The target is the Cyclic-phosphate processing Receiver domain-containing protein from Burkholderiaceae.

Target sequence: MQYRLFIDDLRDPASPDWVVARNSAAAIELLETQGCPVEISFDHDLGGADTAIPVVRRLIDLDLDAGGTFIPDDFHFTVHSANPVGRENILELLSRYLVFRVEQPGA

Starting nanobody binder, numbered sequentially along the chain: QLQLVESGGGLVQAGGSMRLSCAASGTVDFDWSGWHRQAPGKQRELVAKIHRGTPNYDDSVKGRFTISRDNTKNTVYLQMNSLKVEDTAVYYCAAIKITNSFQAYWGQGTQVTVSS

Backbone model:
Amino acid sequence: MQYRLFIDDLRDPASPDWVVARNSAAAIELLETQGCPVEISFDHDLGGADTAIPVVRRLIDLDLDAGGTFIPDDFHFTVHSANPVGRENILELLSRYLVFRVEQPGA
Amino acid sequence: QLQLVESGGGLVQAGGSMRLSCAASGTVDFDWSGWHRQAPGKQRELVAKIHRGTPNYDDSVKGRFTISRDNTKNTVYLQMNSLKVEDTAVYYCAAIKITNSFQAYWGQGTQVTVSS
């Protein structure tokens, strides 16, 4: 079943069509039990010392274990965080991985 | 800057064996290490990988190739046995380190030529 994942400790998505995870552990559990959503909207700061970075790392680990087939080809993500450093870290980490996944030809 | 250097390639007869090495220029505990190959006119393909200590192989080489890691030498090996002409390619090692950023490294490649 395809789903969209909204990760935010406080805010709700604009539409009821999103599954909501309120912390990194809950988001990771969804990835591990329900598979990769077709879309993720990330907040970075998830309360206390918790952030979305472990979620991004777990997503990459799952995809690496699956040989690049856990994250679907039509996967999309956005970052709705107001924290500019946190937003940039999520963007760079996941985007660089997705570029690496598209195998580069040799020189 | 960290570099990966492949060695061990060359010419070998079909049925023979060869070991490729990929040495890292610094001490890094990579999260993922792998070997790719690219034959003339074909797309680069993943041949073997180690992720968190667990090796995995493409079906075309399973049972013939073995990937291993020696952390004391910062080196990843690809032992290639029962080589076929179809294994002829440039072999590239790659490694990934994931911290707060994603860092990927590629070697320059080493030619393996399997003659009949």

Every structure here is modelled, and every verdict on binding is a prediction drawn from that model, not a measurement.

Problem: What does glutamate in place of Thr99, in the binder's CDR3, do to the starting design?

Solution: Predicted affinity stays about level, so Thr99 remains. Both residues hydrogen-bond to target Arg57 through their backbone, which may explain why the added negative charge brings no benefit.

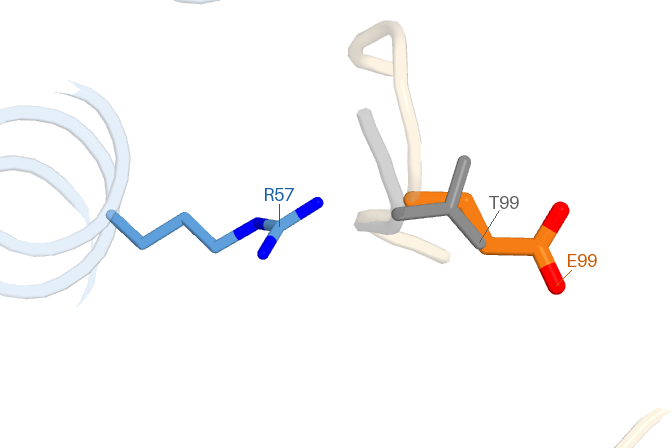
Glutamate (orange) in place of Thr99 (gray), with target Arg57 (blue). Dashes in these pictures mark polar contacts in a single prediction; the text goes by what most predictions agree on, which may be fewer bonds.

Problem: How does a variant with tryptophan in place of Phe102, in CDR3, fare?

Solution: It scores far below the starting design. Phe102 nestles against Leu93, Arg96, Tyr97 and Phe100 on a helical stretch of the target, whereas the variant cannot be placed reliably. The larger double ring probably does not fit there.

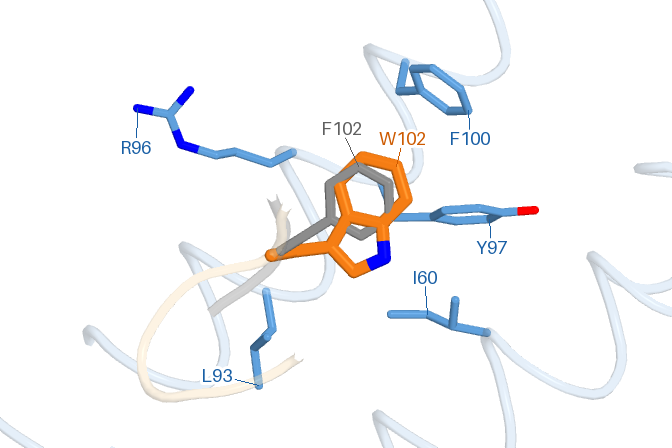
Tryptophan in place of Phe102, with target Ile60, Leu93, Arg96, Tyr97 and Phe100.

Problem: What follows from isoleucine in place of Arg52 in CDR2, together with leucine in place of Ile96 in CDR3?

Solution: The predicted effect is neutral, and neither is kept. Position 52 gives up its salt bridge to target Asp61, while Leu96 keeps the contact with target Phe100 and adds Leu64. A loss and a gain may cancel, or both may matter little.

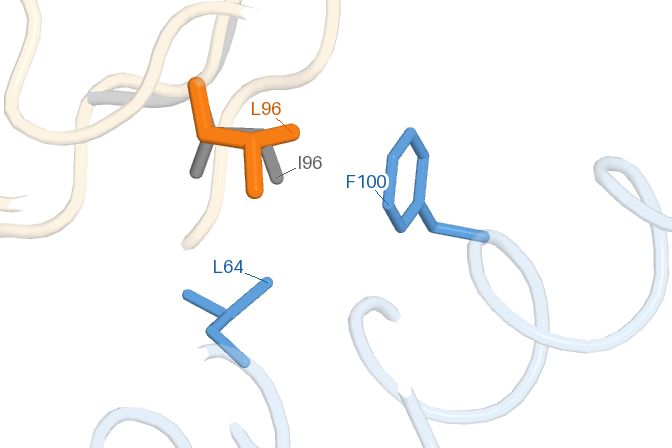
Leucine in place of Ile96, with target Leu64 and Phe100.

Problem: What happens with tyrosine in place of Ser101 in CDR3?

Solution: The variant scores level with the start and is set aside. Serine only grazes target Leu93, while tyrosine rests against target Glu92, a contact that appears to add little.

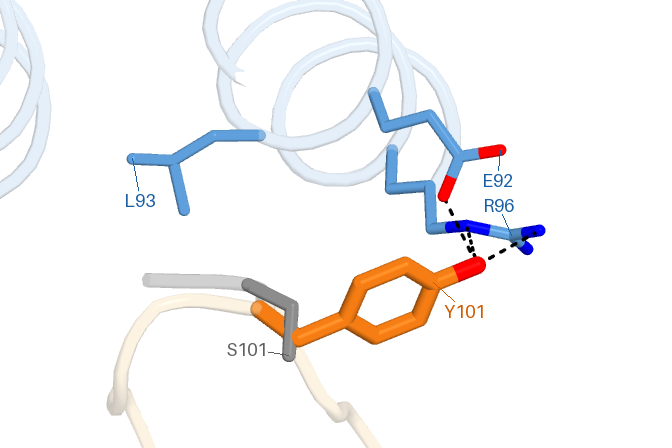
Tyrosine in place of Ser101, with target Glu92, Leu93 and Arg96.

Problem: How does the binder respond to lysine in place of Arg52 plus proline in place of Thr99?

Solution: Predicted affinity falls steeply. The salt bridge to target Asp61 and the backbone hydrogen bond to target Arg57 both survive, so the contacts do not explain it. Proline might constrain CDR3, but neither mutation is tested alone.

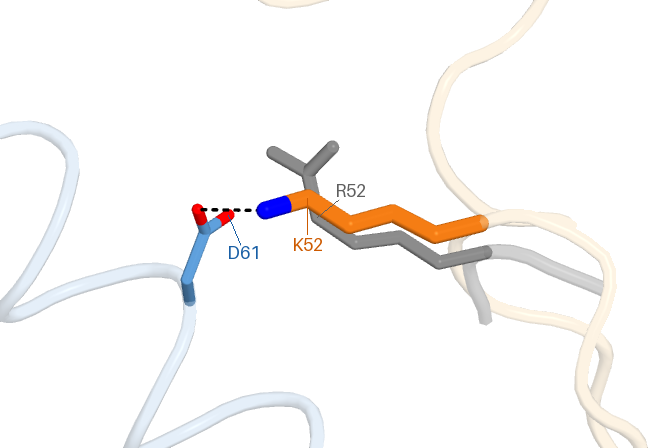
Lysine in place of Arg52, with target Asp61.

Problem: What is the effect of valine in place of Trp32 in CDR1?

Solution: The predicted effect is strongly negative. Tryptophan lies against target Leu64 and Phe100, and with valine no dependable binding arrangement emerges. Valine is also hydrophobic, but is probably too short to cover this patch.

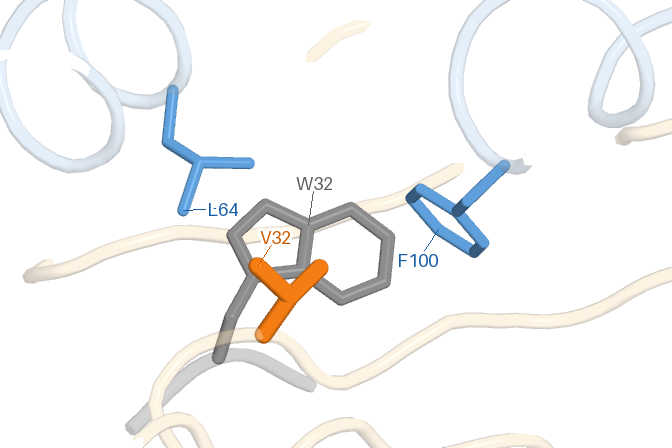
Valine in place of Trp32, with target Leu64 and Phe100.

Problem: How does a variant with asparagine in place of His51, in CDR2, compare?

Solution: Predicted affinity rises, making this the best design so far. Histidine leans on target Asp61 and Leu64 and hydrogen-bonds to Asp65, whereas the smaller asparagine hydrogen-bonds to both aspartates. The binder also shifts: its Trp32 gains a hydrogen bond to target Asp65, and its framework Arg44 bonds to the backbone of target Arg101 and Glu103, although its Lys49 loses a bond to the backbone of target Leu64. The benefit may come from this reseating as much as from the amide itself.

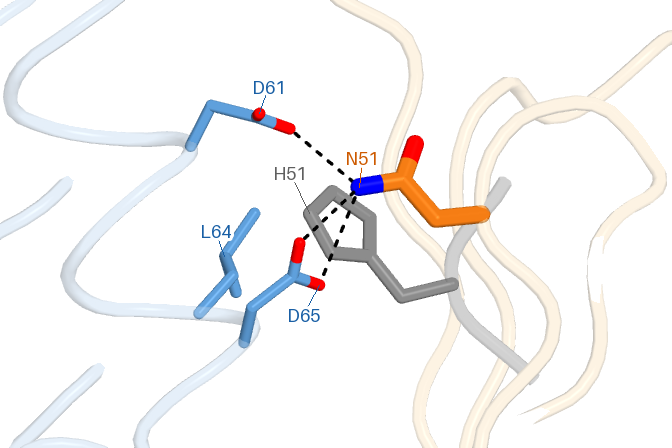
Asparagine in place of His51, with target Asp61, Leu64 and Asp65.

Problem: What comes of phenylalanine in place of Asn100 and tryptophan in place of Tyr105, both in CDR3?

Solution: The pair scores below the best design so far. Neither position grips the target before or after, but binder Trp32 and Trp106 lose hydrogen bonds, and binder Ile98 leaves target Ile60. The added bulk may disturb the loop, though the two mutations cannot be separated.

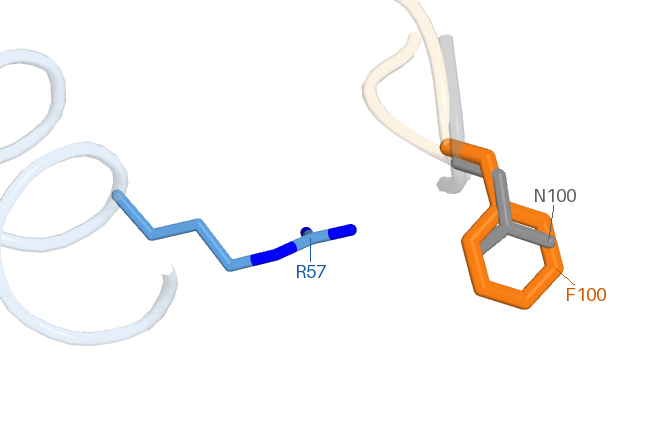
Phenylalanine in place of Asn100, with target Arg57.

Problem: What does valine in place of the binder's Ser101 do?

Solution: Predicted affinity holds steady, and serine stays. Both side chains merely brush target Leu93, which suggests a position at the rim of the interface.

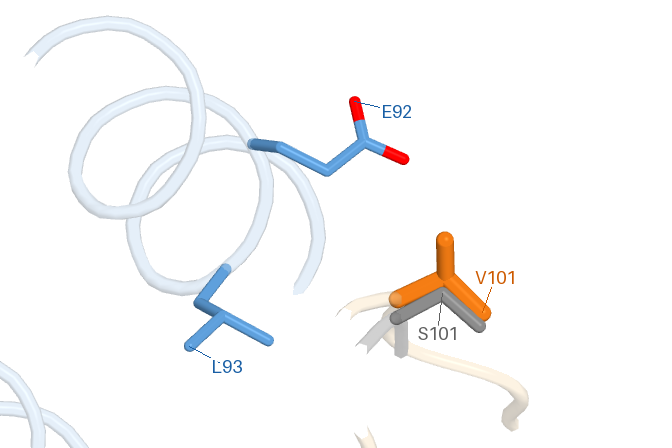
Valine in place of Ser101, with target Glu92 and Leu93.

Problem: What happens with phenylalanine in place of Ala104 in CDR3?

Solution: Predicted affinity falls sharply. Either residue touches target Phe100, but the large ring seems to push the binder out of position. The hydrogen bonds from binder Trp32 to target Asp65 and from binder Arg44 to the target backbone disappear, and a new backbone bond from binder Ile98 to target Arg57 does not make up for them.

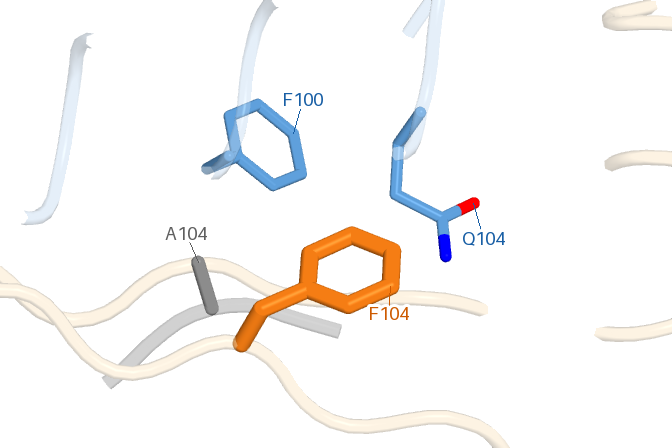
Phenylalanine in place of Ala104, with target Phe100 and Gln104.

Problem: And what of valine in place of the binder's Ala104?

Solution: The predicted effect is negative, though less severe. Contact with target Phe100 persists, yet the binder again shifts and loses the same Trp32 and Arg44 bonds, while its Arg52 approaches the like-charged target Arg57. Even a small branched side chain appears to crowd this spot.

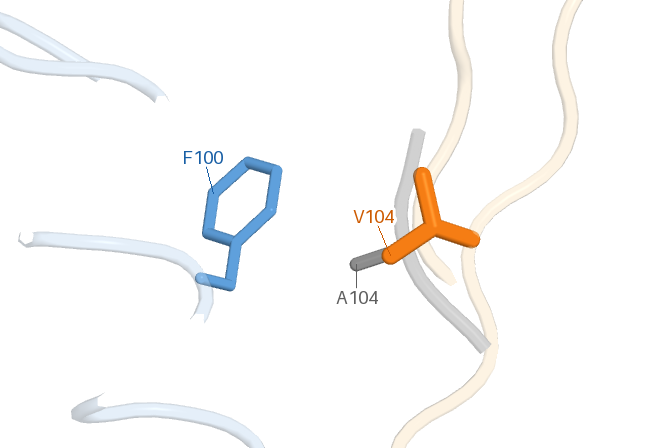
Valine in place of Ala104, with target Phe100.

Problem: How does the binder fare with tyrosine in place of Phe102?

Solution: It scores far below the best design so far. Phenylalanine's seat against the target helix gives way to a complex that cannot be modelled with confidence. Tyrosine adds only a hydroxyl, so, taken with the tryptophan result, the site seems to reject extra size or polarity.

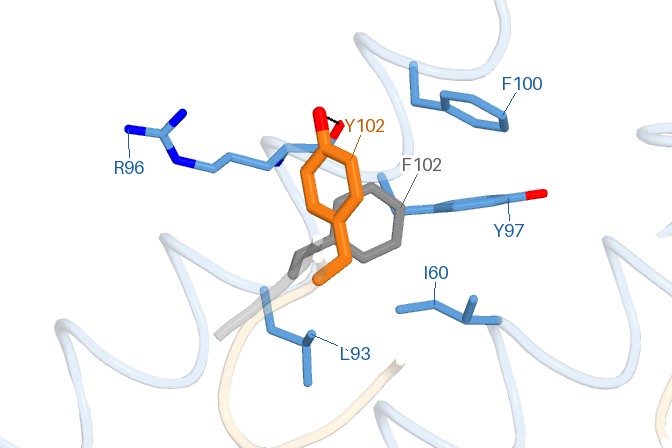
Tyrosine in place of Phe102, with target Ile60, Leu93, Arg96, Tyr97 and Phe100.

Problem: What follows from serine in place of Asn56 in CDR2, together with leucine in place of Asn100 in CDR3?

Solution: The predicted effect is positive, and both mutations carry forward. Position 56 has no lasting target contact in either form, and position 100 still only skims target Arg57. The contacts do not explain the gain, and neither mutation can be credited alone.

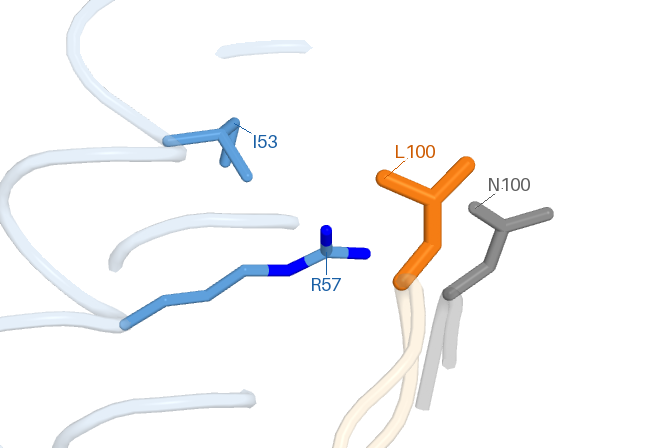
Leucine in place of Asn100, with target Ile53 and Arg57.

Problem: What do histidine in place of Asn51 and threonine in place of Ser56 do in CDR2?

Solution: Predicted affinity falls a long way. Histidine keeps the hydrogen bond to target Asp65 but not the one to Asp61, and the binder shifts, shedding its Trp32 and Arg44 bonds even as its Asp31 gains a salt bridge to target Arg57. Position 56 still makes no steady contact. The earlier single mutation at 51 points to histidine as a cause, though threonine may contribute.

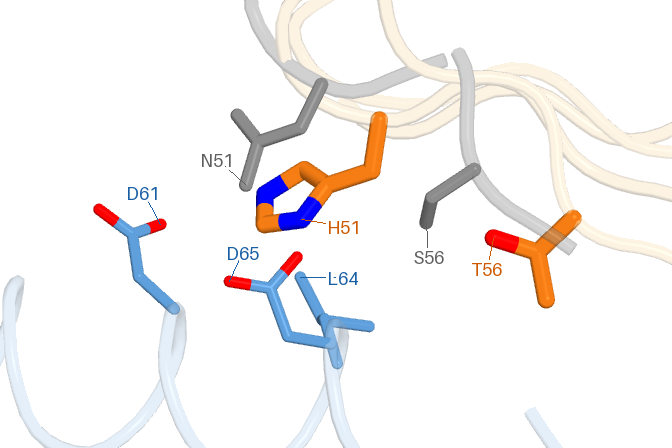
Histidine in place of Asn51 and threonine in place of Ser56, with target Asp61, Leu64 and Asp65.

Problem: What is the effect of valine in place of Ile96 in CDR3?

Solution: This variant scores above the best design so far and replaces it. Valine keeps isoleucine's contacts with target Leu64 and Phe100, and binder framework Tyr92 gains a hydrogen bond to the backbone of target Pro105. Trimming one carbon may let the surfaces settle together while preserving the hydrophobic contact.

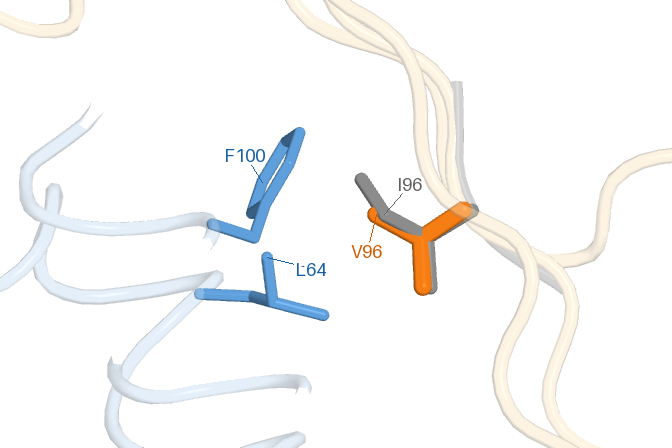
Valine in place of Ile96, with target Leu64 and Phe100.

Problem: How does tyrosine in place of the binder's Trp32 compare?

Solution: Predicted affinity falls. Tyrosine still rests on target Leu64 but lacks the hydrogen bond to target Asp65. Tryptophan probably suits the site by combining a broad ring with a well-placed NH donor.

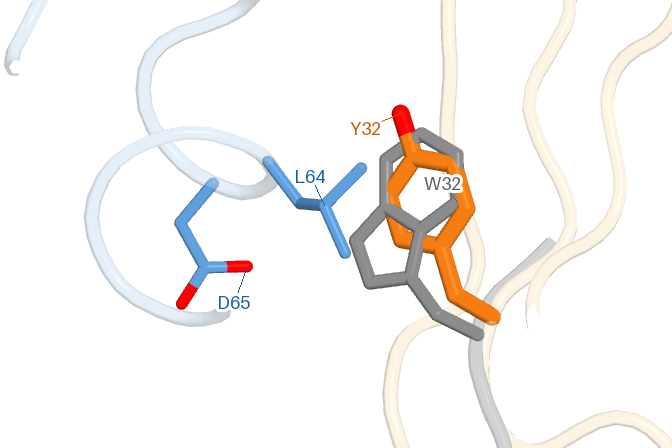
Tyrosine in place of Trp32, with target Leu64 and Asp65.

Problem: With Ser56, Val96 and Leu100 now in the binder, what does valine in place of Ser101 do?

Solution: The predicted effect is again neutral, so serine is retained. Contact with target Leu93 remains faint. Binder Leu100 picks up target Ile53, while binder Tyr92 loses its bond to target Pro105.

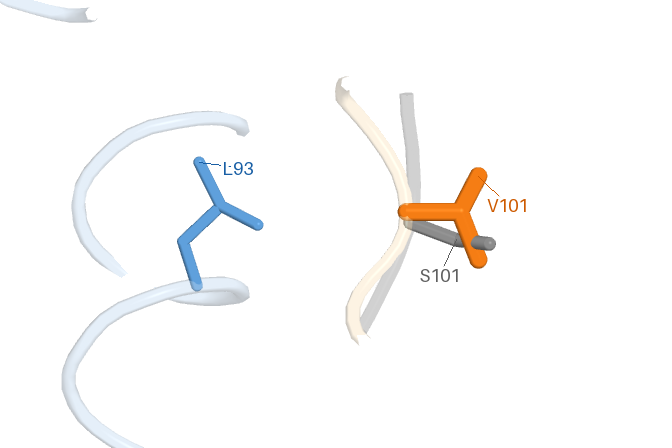
Valine in place of Ser101, with target Leu93.

Problem: What comes of serine in place of the binder's Ala104?

Solution: The variant scores below the best design so far. Serine still meets target Phe100, but the binder's Tyr92 bond is lost, despite added packing by its Ala94 and Phe102. Since serine is small, the likely trouble is a polar hydroxyl against a nonpolar ring.

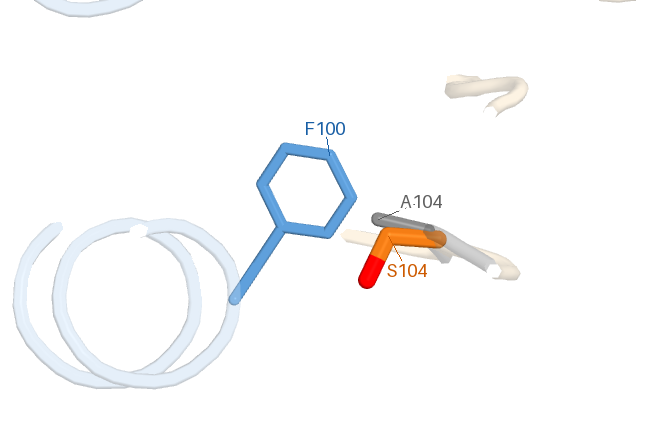
Serine in place of Ala104, with target Phe100.

Problem: How does the binder respond to valine in place of Trp32 plus glutamine in place of Thr99?

Solution: The predicted effect is heavily negative. Trp32 engages target Leu64 and Asp65, and the Thr99 backbone bonds to target Arg57, but the variant finds no trustworthy placement. Valine alone at 32 is similarly damaging in the starting design, making it the likelier cause; glutamine's share is unknown.

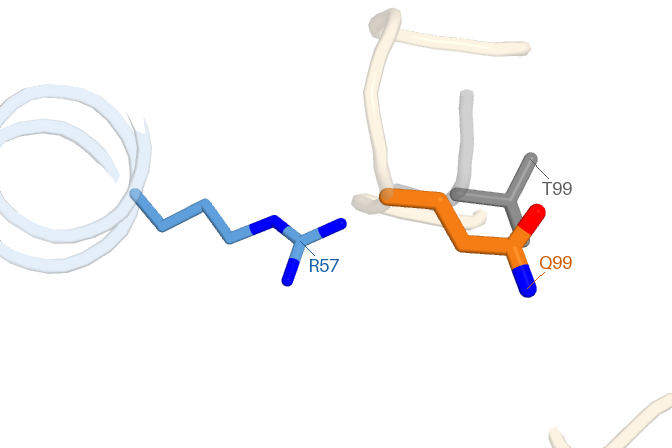
Glutamine in place of Thr99, with target Arg57.

The best design overall carries asparagine in place of His51, serine in place of Asn56, valine in place of Ile96 and leucine in place of Asn100. Its predicted affinity is far above that of the start, and its interface is modelled with confidence.

Final sequence: QLQLVESGGGLVQAGGSMRLSCAASGTVDFDWSGWHRQAPGKQRELVAKINRGTPSYDDSVKGRFTISRDNTKNTVYLQMNSLKVEDTAVYYCAAVKITLSFQAYWGQGTQVTVSS

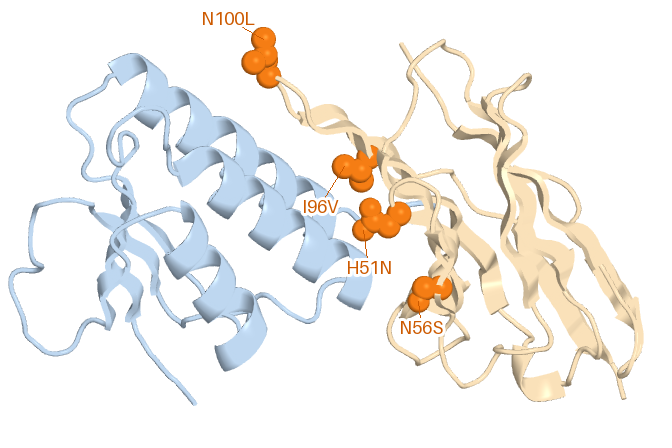
The whole final complex, with the target pale blue, the binder pale orange and the side chains that differ from the start as orange spheres.

The predictions favor a binder that covers the target's helical surface around Leu64 and Phe100 with closely sized hydrophobic side chains. On the binder, that means phenylalanine at 102 against target Arg96, Tyr97 and Phe100, a compact valine at 96, a small nonpolar alanine at 104, and tryptophan at 32 to reach both target Leu64 and Asp65. Binder Ile98 and Trp106 add packing, though neither is varied.

Around this core, they favor asparagine at binder position 51, hydrogen-bonding to target Asp61 and Asp65, in an orientation that lets framework Arg44 and Tyr92 bond to the target backbone. Binder Ser56 and Leu100 are favored as a pair, while position 101 seems indifferent to the residues tried. The binder mutations to avoid are a larger or more polar ring at 102, bulk or polarity at 104, a smaller side chain at 32, histidine at 51 and, less certainly, proline at 99.